# Nanobody mutants against an MqsR family toxin

The target is a type II toxin-antitoxin system MqsR family toxin from Lactobacillaceae.

Target sequence: MSCASQSTIKRFLIDFKKSLANGNWEIVQRREEYARLSMTPSAAKIILMELTPDDYVSGPENDRDRVGEFLWKFHKDGVLENDLYIKLKLIEDHAKVISFHETIYD

Starting nanobody, the first running best: DVQLVESGGGLVQPGGSLRLSCAASESIFRINLLAWYRQGPGEQRELVAVIGAQGFSDYADSVKGRFTISRDNAKNMVYLLMSNLRPEDTAVYYCNRLGMNPWGQGTQVTVSS

Structure prediction before any mutation:
């Protein structure tokens, strides 16, 4: 389990949000997956802009399919009716949203 | 469920201003996303503005620079300040939790000279 320091999480979020605000970002996940939440890119951007270290789960973790890239995982409680699972990458100054979907209970 | 009731619509001349209000039936403090939508005659409902719990907001391109969404958690209110209104802004305006049922009755805004 990867567990970054508070300061490292804050730095990541600052850098990620800077790319988000500059428009240098994309949602990589297929639209059908996040469309189940009735979530527009604009609404997704707001949730991402409001992430805090308290939402942190894990990372940086190596992306086994993309050497040199790192995954950052967050949970955001109470967005709609369910918690959101969020998986992010920041590659230089380009922000990627890899996962953005509700957590499934079982 | 949180009930959201829209008010403040009316008839206004082009270039005018209007502030819409949205009263919530219970605390909105923990509601992460609140939005204004609008639906013109024969059109589909479209997102106009969205605001997060910490006040970050975003807008449809057609209203950027003219409309301002805000929230007052203490009063359980959401607002839409509309400035420099145009005839194409004519619609029923709805306040909603990001497209979730149920929808309110909305408030009519008519921009006509």
């Amino acid at each position: 389990m990867s567990c970054a320091s508070q300061s490292t999480i804050k730095r990541f979020l600052i850098d990620f949000k800077k790319s988000l605000a500059n428009g240098n970002w994309e949602i990589v996940q297929r639209r059908e997956e996040y469309a189940r939440l009735s979530m527009t890119p604009s609404a997704a951007k707001i949730i991402l802009m409001e992430l805090t270290p308290d939402d942190y789960v894990s990372g940086p973790e190596n992306d086994r399919d993309r050497v040199g890239e790192f995954l950052w995982k967050f949970h955001k409680d109470g967005v709609l009716e369910n918690d959101l699972y969020i998986k992010l990458k920041l590659i230089e100054d380009h922000a990627k949203v890899i996962s953005f979907h509700e957590t499934i209970y079982d | 469920d949180v009930q959201l009731v829209e008010s403040g619509g009316g008839l206004v001349q082009p270039g005018g201003s209007l502030r819409l209000s949205c009263a919530a039936s219970e605390s909105i403090f923990r509601i992460n996303l609140l939005a204004w939508y609008r639906q013109g005659p024969g059109e589909q409902r479209e997102l106009v503005a969205v605001i997060g719990a910490q006040g970050f907001s975003d807008y449809a391109d057609s209203v950027k620079g003219r409309f301002t969404i805000s929230r007052d958690n203490a009063k359980n209110m959401v607002y839409l300040l509309m400035s420099n209104l145009r005839p194409e802004d004519t619609a029923v305006y709805y306040c909603n939790r990001l497209g979730m049922n149920p929808w309110g009755q909305g408030t009519q805004v008519t921009v006509s000279s």

Structures and binding effects alike were computed, the effects by scoring interfaces that a model had generated; nothing was measured. Residues are numbered sequentially along each chain.

## Glu50 and the Leu80–Glu81 loop

The first mutant combined Gln54 to Leu and Phe56 to Asn, both in CDR2. Gln54 packed against target Glu50 and hydrogen-bonded to its backbone through both its own backbone and its side chain. Phe56 packed against target Ile46, Met49 and Glu50, with a backbone hydrogen bond to Glu50. Predicted binding held steady versus the running best, which was kept. Leu54 lost the side-chain hydrogen bond, while Asn56 gave up Met49 but gained a side-chain hydrogen bond to Glu50. These changes may have offset each other.

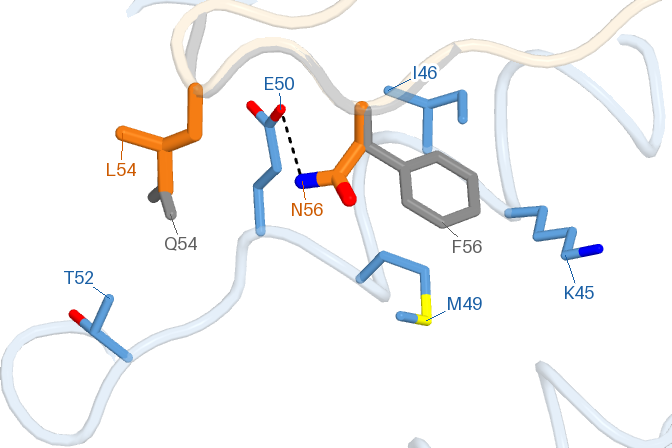
Close-up of Gln54 to Leu and Phe56 to Asn, with old side chains in gray, new ones in orange and target residues, including Ile46, Met49 and Glu50, in blue. These views use one predicted model apiece and draw its polar contacts as dashes; the text follows the consensus of the predictions, so the two can differ.

The next mutant carried Leu98 to Tyr and Met100 to Leu in CDR3. Leu98 had packed on target Met39 and Ala43, and Met100 on target Leu80 and Glu81. With both mutations, the hold of the binder on the target was predicted to tighten, and this mutant became the running best. Tyr98 kept the old contacts, reached Leu80 and added a hydrogen bond to the backbone of Thr40. Leu100 preserved the Met100 contacts. Tyrosine's mix of aromatic surface and polar hydroxyl probably suited this patch, though the two mutations were not separated.

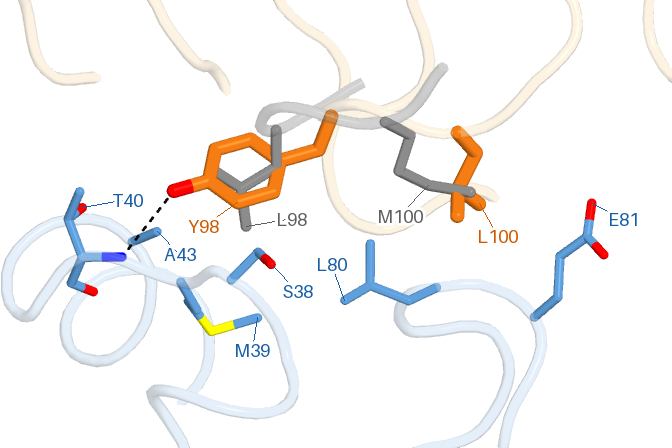
Close-up of Leu98 to Tyr and Met100 to Leu beside target Met39, Thr40, Ala43, Leu80 and Glu81.

Leu33 to Ile, in CDR1, was then paired with Leu100 to Gly, in CDR3. Leu33 packed on target Ile47, and Leu100 on Leu80 and Glu81. The model suggested that the pair hindered recognition of the target, so the running best stayed in place. Ile33 actually touched more, reaching Ala43 and Ile46 as well as Ile47. Gly100 had no lasting contact, however, and Tyr98 lost Leu80. The missing side chain at 100 is a plausible cause, but the pairing leaves the blame unassigned.

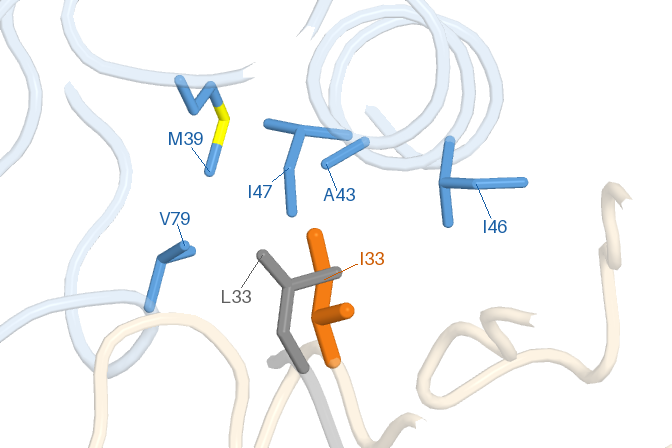
Close-up of Leu33 to Ile, with target Met39, Ala43, Ile46, Ile47 and Val79.

Gln54 to Phe came next, as a single mutation. Gln54 still had its packing and its two kinds of hydrogen bond at Glu50. With Phe in its place, predicted binding to the target stayed put, and the running best did not change. Phe54 kept the backbone hydrogen bond and the packing on Glu50, lost the side-chain hydrogen bond and gained packing on Thr52. The extra aromatic surface may have made up for the lost polar contact.

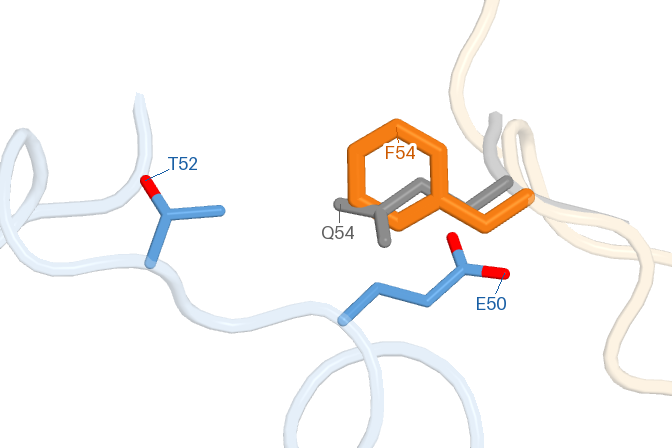
Close-up of Gln54 to Phe near target Glu50 and Thr52.

Arg97 to Tyr changed a CDR3 residue that formed a salt bridge with target Glu81. The mutation was a predicted loss for binding, and the running best was retained. Tyr97 made only glancing contact with Gly78, Leu80 and Glu81. Tyrosine carries no positive charge to pair with the glutamate, which probably explains the decline.

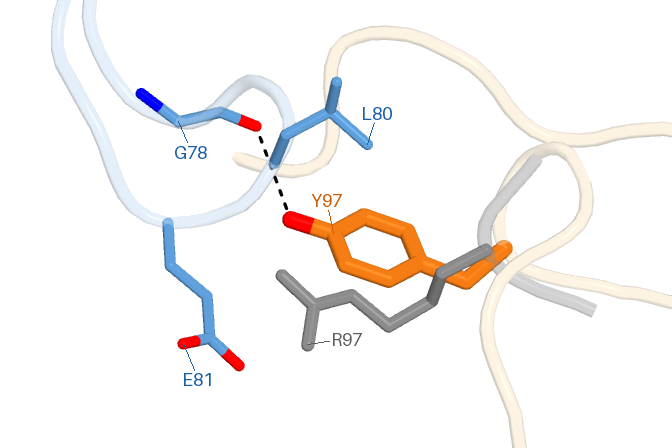
Close-up of Arg97 to Tyr near target Gly78, Leu80 and Glu81.

## The CDR2 turn

Gly52 to Val and Ser57 to Asn were introduced together. Gly52 lay lightly against target Ile46 and Glu50, and Ser57 lightly against Ile46. Predicted binding deteriorated sharply versus the running best, which was left as it was. The model could not place this mutant reliably, so its contacts cannot be read. Added bulk at glycine may have been one problem, but the contribution of Asn57 is unknown.

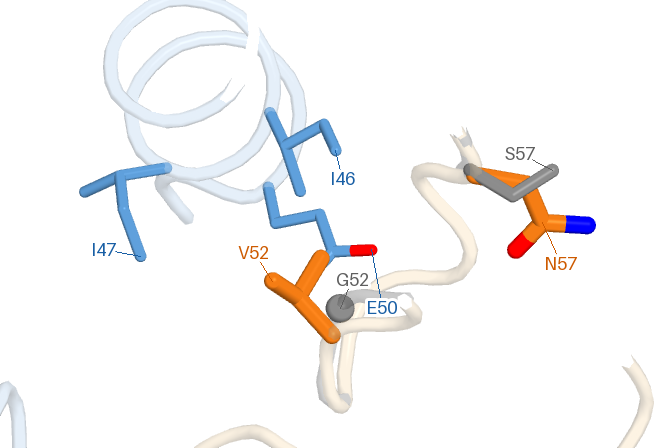
Close-up of Gly52 to Val and Ser57 to Asn, laid onto the earlier design's pose, with target Ile46, Ile47 and Glu50.

A second mutant at this glycine joined Gly52 to Ala with Tyr98 to Arg. Gly52 had the same light contacts, while Tyr98 packed on target Met39, Ala43 and Leu80 and hydrogen-bonded to the backbone of Thr40. With the pair, the hold of the binder on the target was predicted to loosen greatly, and the running best remained. Again no dependable placement emerged. Replacing an aromatic ring with a charged chain beside Met39 and Ala43 could have hurt, but either mutation might be responsible.

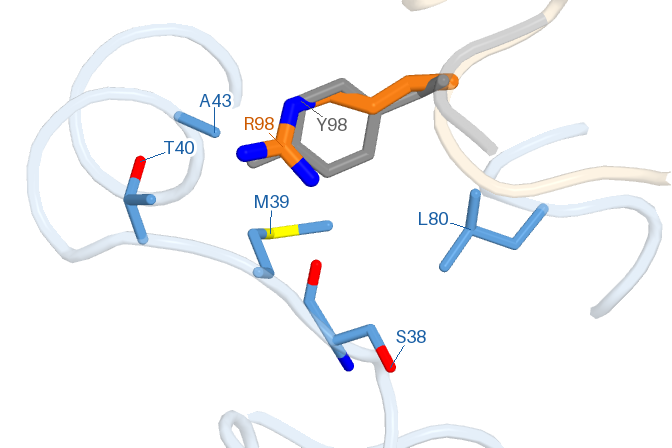
Close-up of Tyr98 to Arg, laid onto the earlier design's pose, with target Met39, Thr40, Ala43 and Leu80.

Phe56 to His was tested alone. Phe56 packed on target Ile46, Met49 and Glu50 and made a backbone hydrogen bond to Glu50. The model suggested that the mutation enhanced recognition of the target, and the histidine mutant became the running best. His56 retained every one of those contacts and added a side-chain hydrogen bond to Glu50. An aromatic ring that is also polar probably served both the hydrophobic and the acidic neighbor.

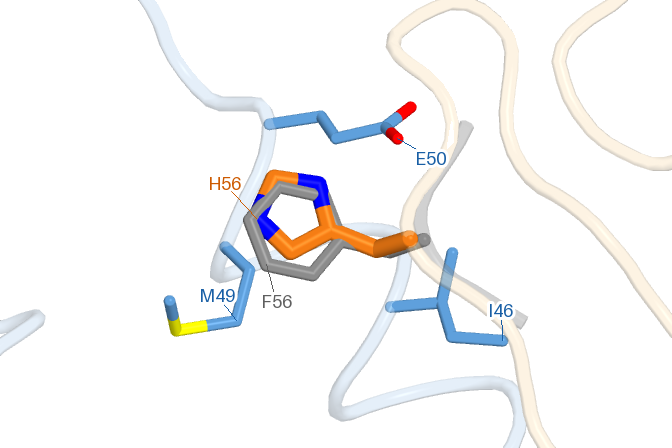
Close-up of Phe56 to His against target Ile46, Met49 and Glu50.

Ala53 to Thr altered a residue whose contact was a backbone hydrogen bond to target Glu50. With this mutation made, predicted binding stayed put, and the running best was not replaced. Thr53 kept the hydrogen bond, as expected of a contact that does not use the side chain. Elsewhere, Asn32 gained a backbone hydrogen bond with Gly78 and Leu33 gained packing on Val79, while Tyr98 lost a hydrogen bond to Thr40.

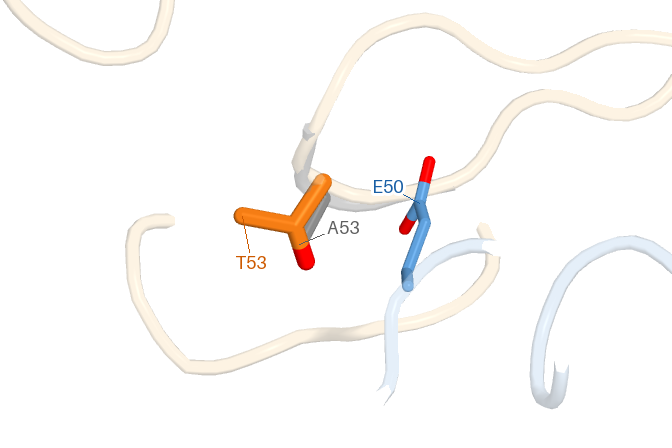
Close-up of Ala53 to Thr beside target Glu50.

## CDR1 and the hydrophobic center

Asn32 to Gln, in CDR1, was combined with Asp58 to Phe, in CDR2. The Asn32 side chain hydrogen-bonded to the backbone of target Asp77 and Gly78 and packed on Val79; Asp58 hydrogen-bonded to Ser42. The double mutation was a predicted gain for binding and became the running best. Gln32 packed on Lys76, Gly78 and Val79 and formed a backbone hydrogen bond with Gly78. Phe58 packed on Ser42 and Ile46, and Leu33 gained Met39 and Val79. Greater hydrophobic contact is a likely reason, although neither mutation was isolated.

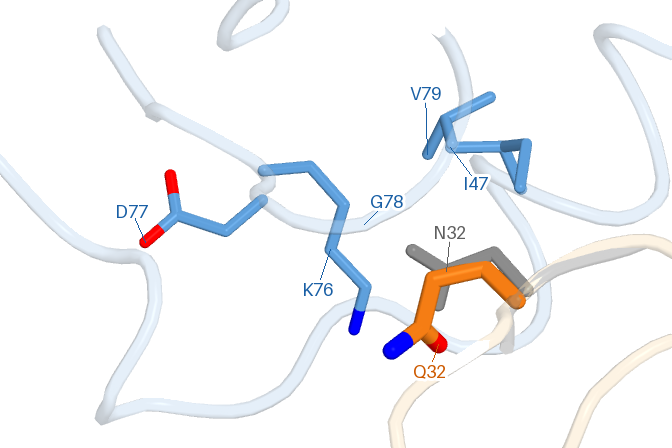
Close-up of Asn32 to Gln near target Ile47, Lys76, Asp77, Gly78 and Val79.

Gly52 to Ser and Ser57 to Thr followed as a pair. Both original residues still made only slight contact, Gly52 with target Ile46 and Glu50, and Ser57 with Ile46. Predicted binding fell far below the running best, which was kept. Ser52 gained a hydrogen bond to Glu50, and Thr57 still grazed Ile46, but Leu33 lost its packing on Met39, Ile46 and Val79. That lost hydrophobic contact may have outweighed the new polar one; which mutation caused it is unclear.

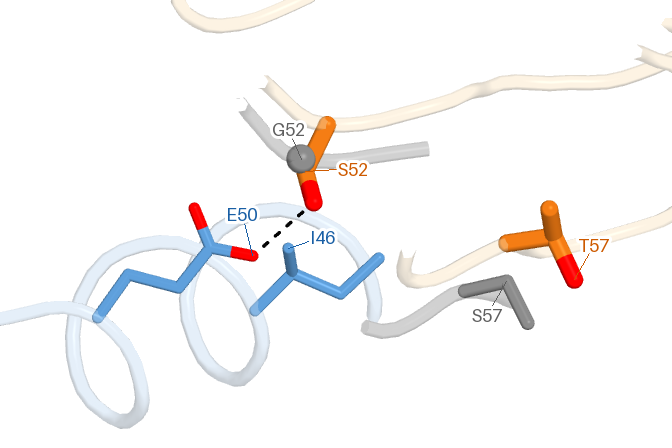
Close-up of Gly52 to Ser and Ser57 to Thr near target Ile46 and Glu50.

Leu33 to Val was a single mutation at a residue packed on target Met39, Ile46, Ile47 and Val79. With it, the hold of the binder on the target was predicted to loosen greatly, and the running best stood. Val33 kept Ile47 and Val79 but lost Met39 and Ile46. The shorter side chain probably filled this hydrophobic area less well.

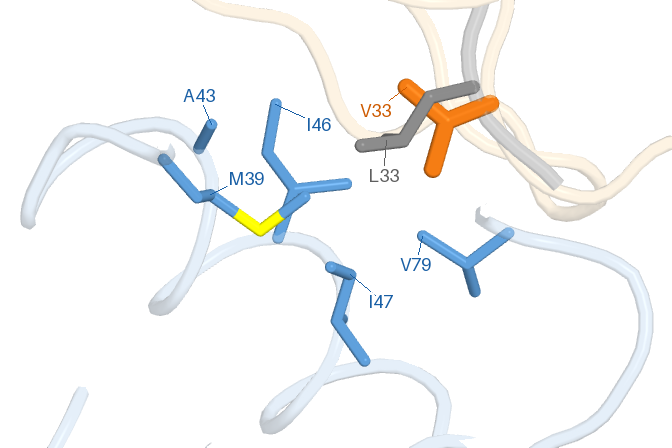
Close-up of Leu33 to Val among target Met39, Ala43, Ile46, Ile47 and Val79.

The same Leu33 to Val was then joined by Gly52 to Ile. Leu33 had its four hydrophobic partners, and Gly52 its light contacts with Ile46 and Glu50. The model suggested that the pair severely hindered recognition of the target, leaving the running best unchanged. No trustworthy placement was obtained. Since Val33 was predicted to be very harmful by itself, this result does not reveal what Ile52 contributed.

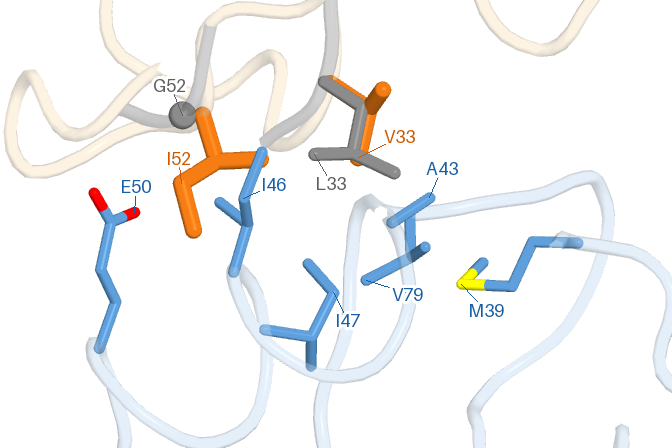
Close-up of Leu33 to Val and Gly52 to Ile, laid onto the earlier design's pose, with target Met39, Ile46, Ile47, Glu50 and Val79.

## The CDR3 end and the outer contacts

Leu100 to Glu changed a residue packed on target Leu80. With this mutation, predicted binding went down, and the running best was retained. Glu100 made no lasting contact, and Leu33 lost Val79. A charged side chain was probably a poor substitute for a hydrophobic one beside leucine.

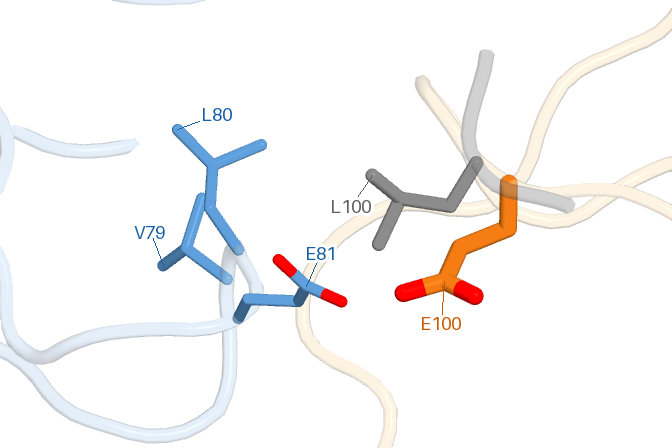
Close-up of Leu100 to Glu near target Val79, Leu80 and Glu81.

Gln32 to Arg was paired with Phe58 to Gly. Gln32 packed on target Lys76, Gly78 and Val79 and shared a backbone hydrogen bond with Gly78; Phe58 packed on Ser42 and Ile46. The pair was predicted to be binding-neutral, so the running best did not change. Arg32 kept its predecessor's contacts and added a salt bridge with Asp77, but its charge also sat near that of Lys76. Gly58 merely brushed Ile46. The new salt bridge may have offset the lost packing.

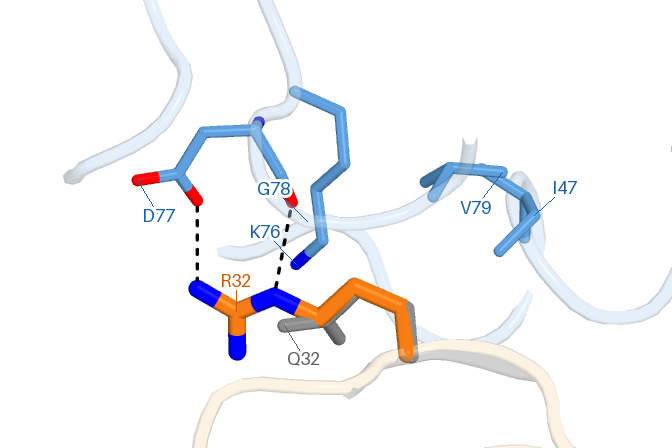
Close-up of Gln32 to Arg with target Ile47, Lys76, Asp77, Gly78 and Val79.

Leu33 to Phe and Leu100 to Phe were made together. Leu33 packed on target Met39, Ile46, Ile47 and Val79, and Leu100 on Leu80. Predicted binding deteriorated sharply versus the running best, which was kept. Phe33 exchanged Met39 for Glu50, and Phe100 added Val79 and Glu81, but Tyr98 lost its hydrogen bond to the Thr40 backbone. The larger rings may have fitted poorly, though the contacts alone do not account for so large a drop.

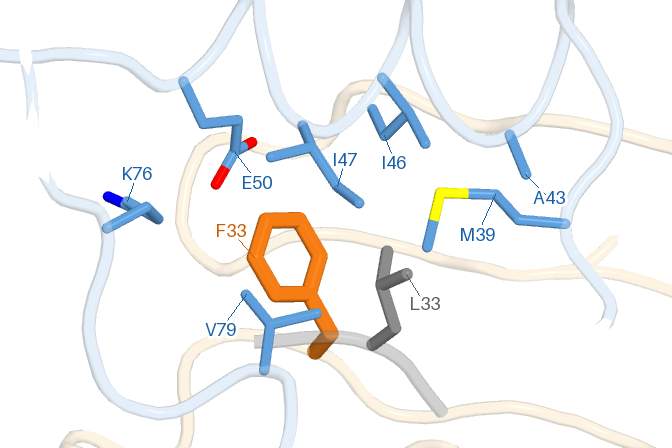
Close-up of Leu33 to Phe near target Met39, Ile46, Ile47, Glu50 and Val79.

Arg30 to Ser, in CDR1, replaced a residue that only skimmed target Gly78. With Ser30, the hold of the binder on the target was predicted to be unchanged, as was the running best. Ser30 lay just as lightly near Asp77 and Gly78, consistent with a position that contributes little.

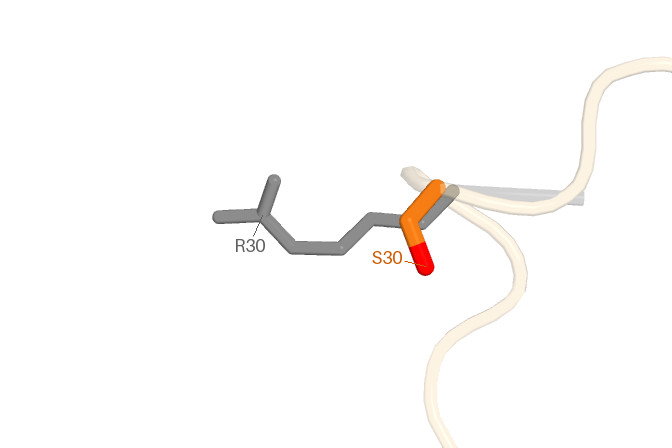
Close-up of Arg30 to Ser, where no target residue is close enough to be drawn.

Ala53 to Asn was combined with Phe58 to Val. Ala53 supplied its backbone hydrogen bond to target Glu50, and Phe58 packed on Ser42 and Ile46. The model suggested that the pair did not affect recognition of the target, and the running best remained. Asn53 kept the hydrogen bond, Val58 kept both packing partners, and the Gln32 side chain gained a hydrogen bond to the Asp77 backbone. Valine is also hydrophobic, which may be why it was tolerated.

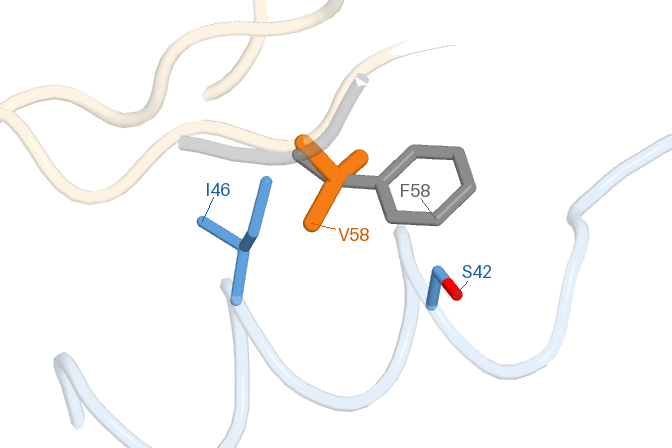
Close-up of Phe58 to Val against target Ser42 and Ile46.

Arg30 to Trp accompanied Arg97 to Phe. Arg30 still skimmed target Gly78, and Arg97 now lay lightly against Gly78 and Leu80. With both made, predicted binding went down steeply, and the running best was kept. The mutant had no reliable placement. Two positive charges were replaced by bulky aromatic groups, but the contacts cannot show which change mattered.

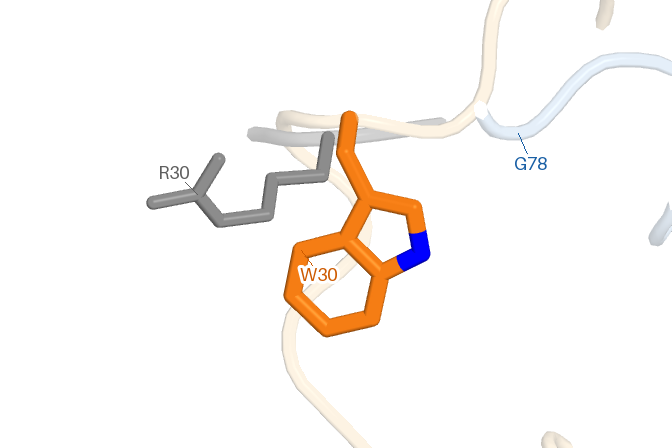
Close-up of Arg30 to Trp near target Gly78.

The overall best was therefore the mutant with Gln32, His56, Phe58, Tyr98 and Leu100, predicted to bind far better than the starting nanobody.

Final sequence: DVQLVESGGGLVQPGGSLRLSCAASESIFRIQLLAWYRQGPGEQRELVAVIGAQGHSFYADSVKGRFTISRDNAKNMVYLLMSNLRPEDTAVYYCNRYGLNPWGQGTQVTVSS

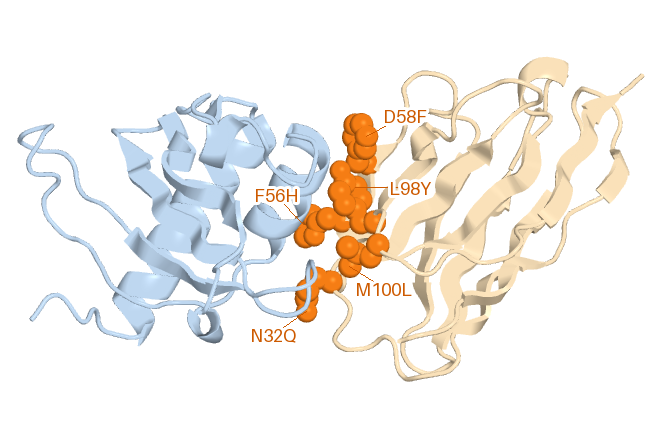
The whole final complex, with the target in pale blue, the binder in pale orange and the side chains that differ from the start as orange spheres.

## What this target wants from a binder

The predictions favor a hydrophobic center bordered by well-placed polar contacts. Binder Leu33 is central: valine alone was predicted to be very harmful, while isoleucine and phenylalanine appeared only in losing pairs. Position 100 favors a hydrophobic side chain that reaches target Leu80; glutamate was unfavorable alone, and glycine and phenylalanine fared badly in pairs.

At position 56, histidine is favored for joining aromatic packing to a hydrogen bond with target Glu50. Tyrosine at 98 looks suitable beside Met39, Thr40 and Ala43, though its benefit arrived together with Leu100. Gln32 and Phe58 likewise improved the prediction only as a pair. Positions 53 and 54 tolerated the changes tried, perhaps because their backbone hydrogen bonds to Glu50 survived.

Gly52 is best left alone: every mutant that changed it was predicted to be much worse, although none tested it in isolation. Arg97 is also worth keeping, since tyrosine alone weakened predicted binding. Arg30 tolerated serine, but tryptophan there was tried only alongside a change at Arg97, so its own effect remains open.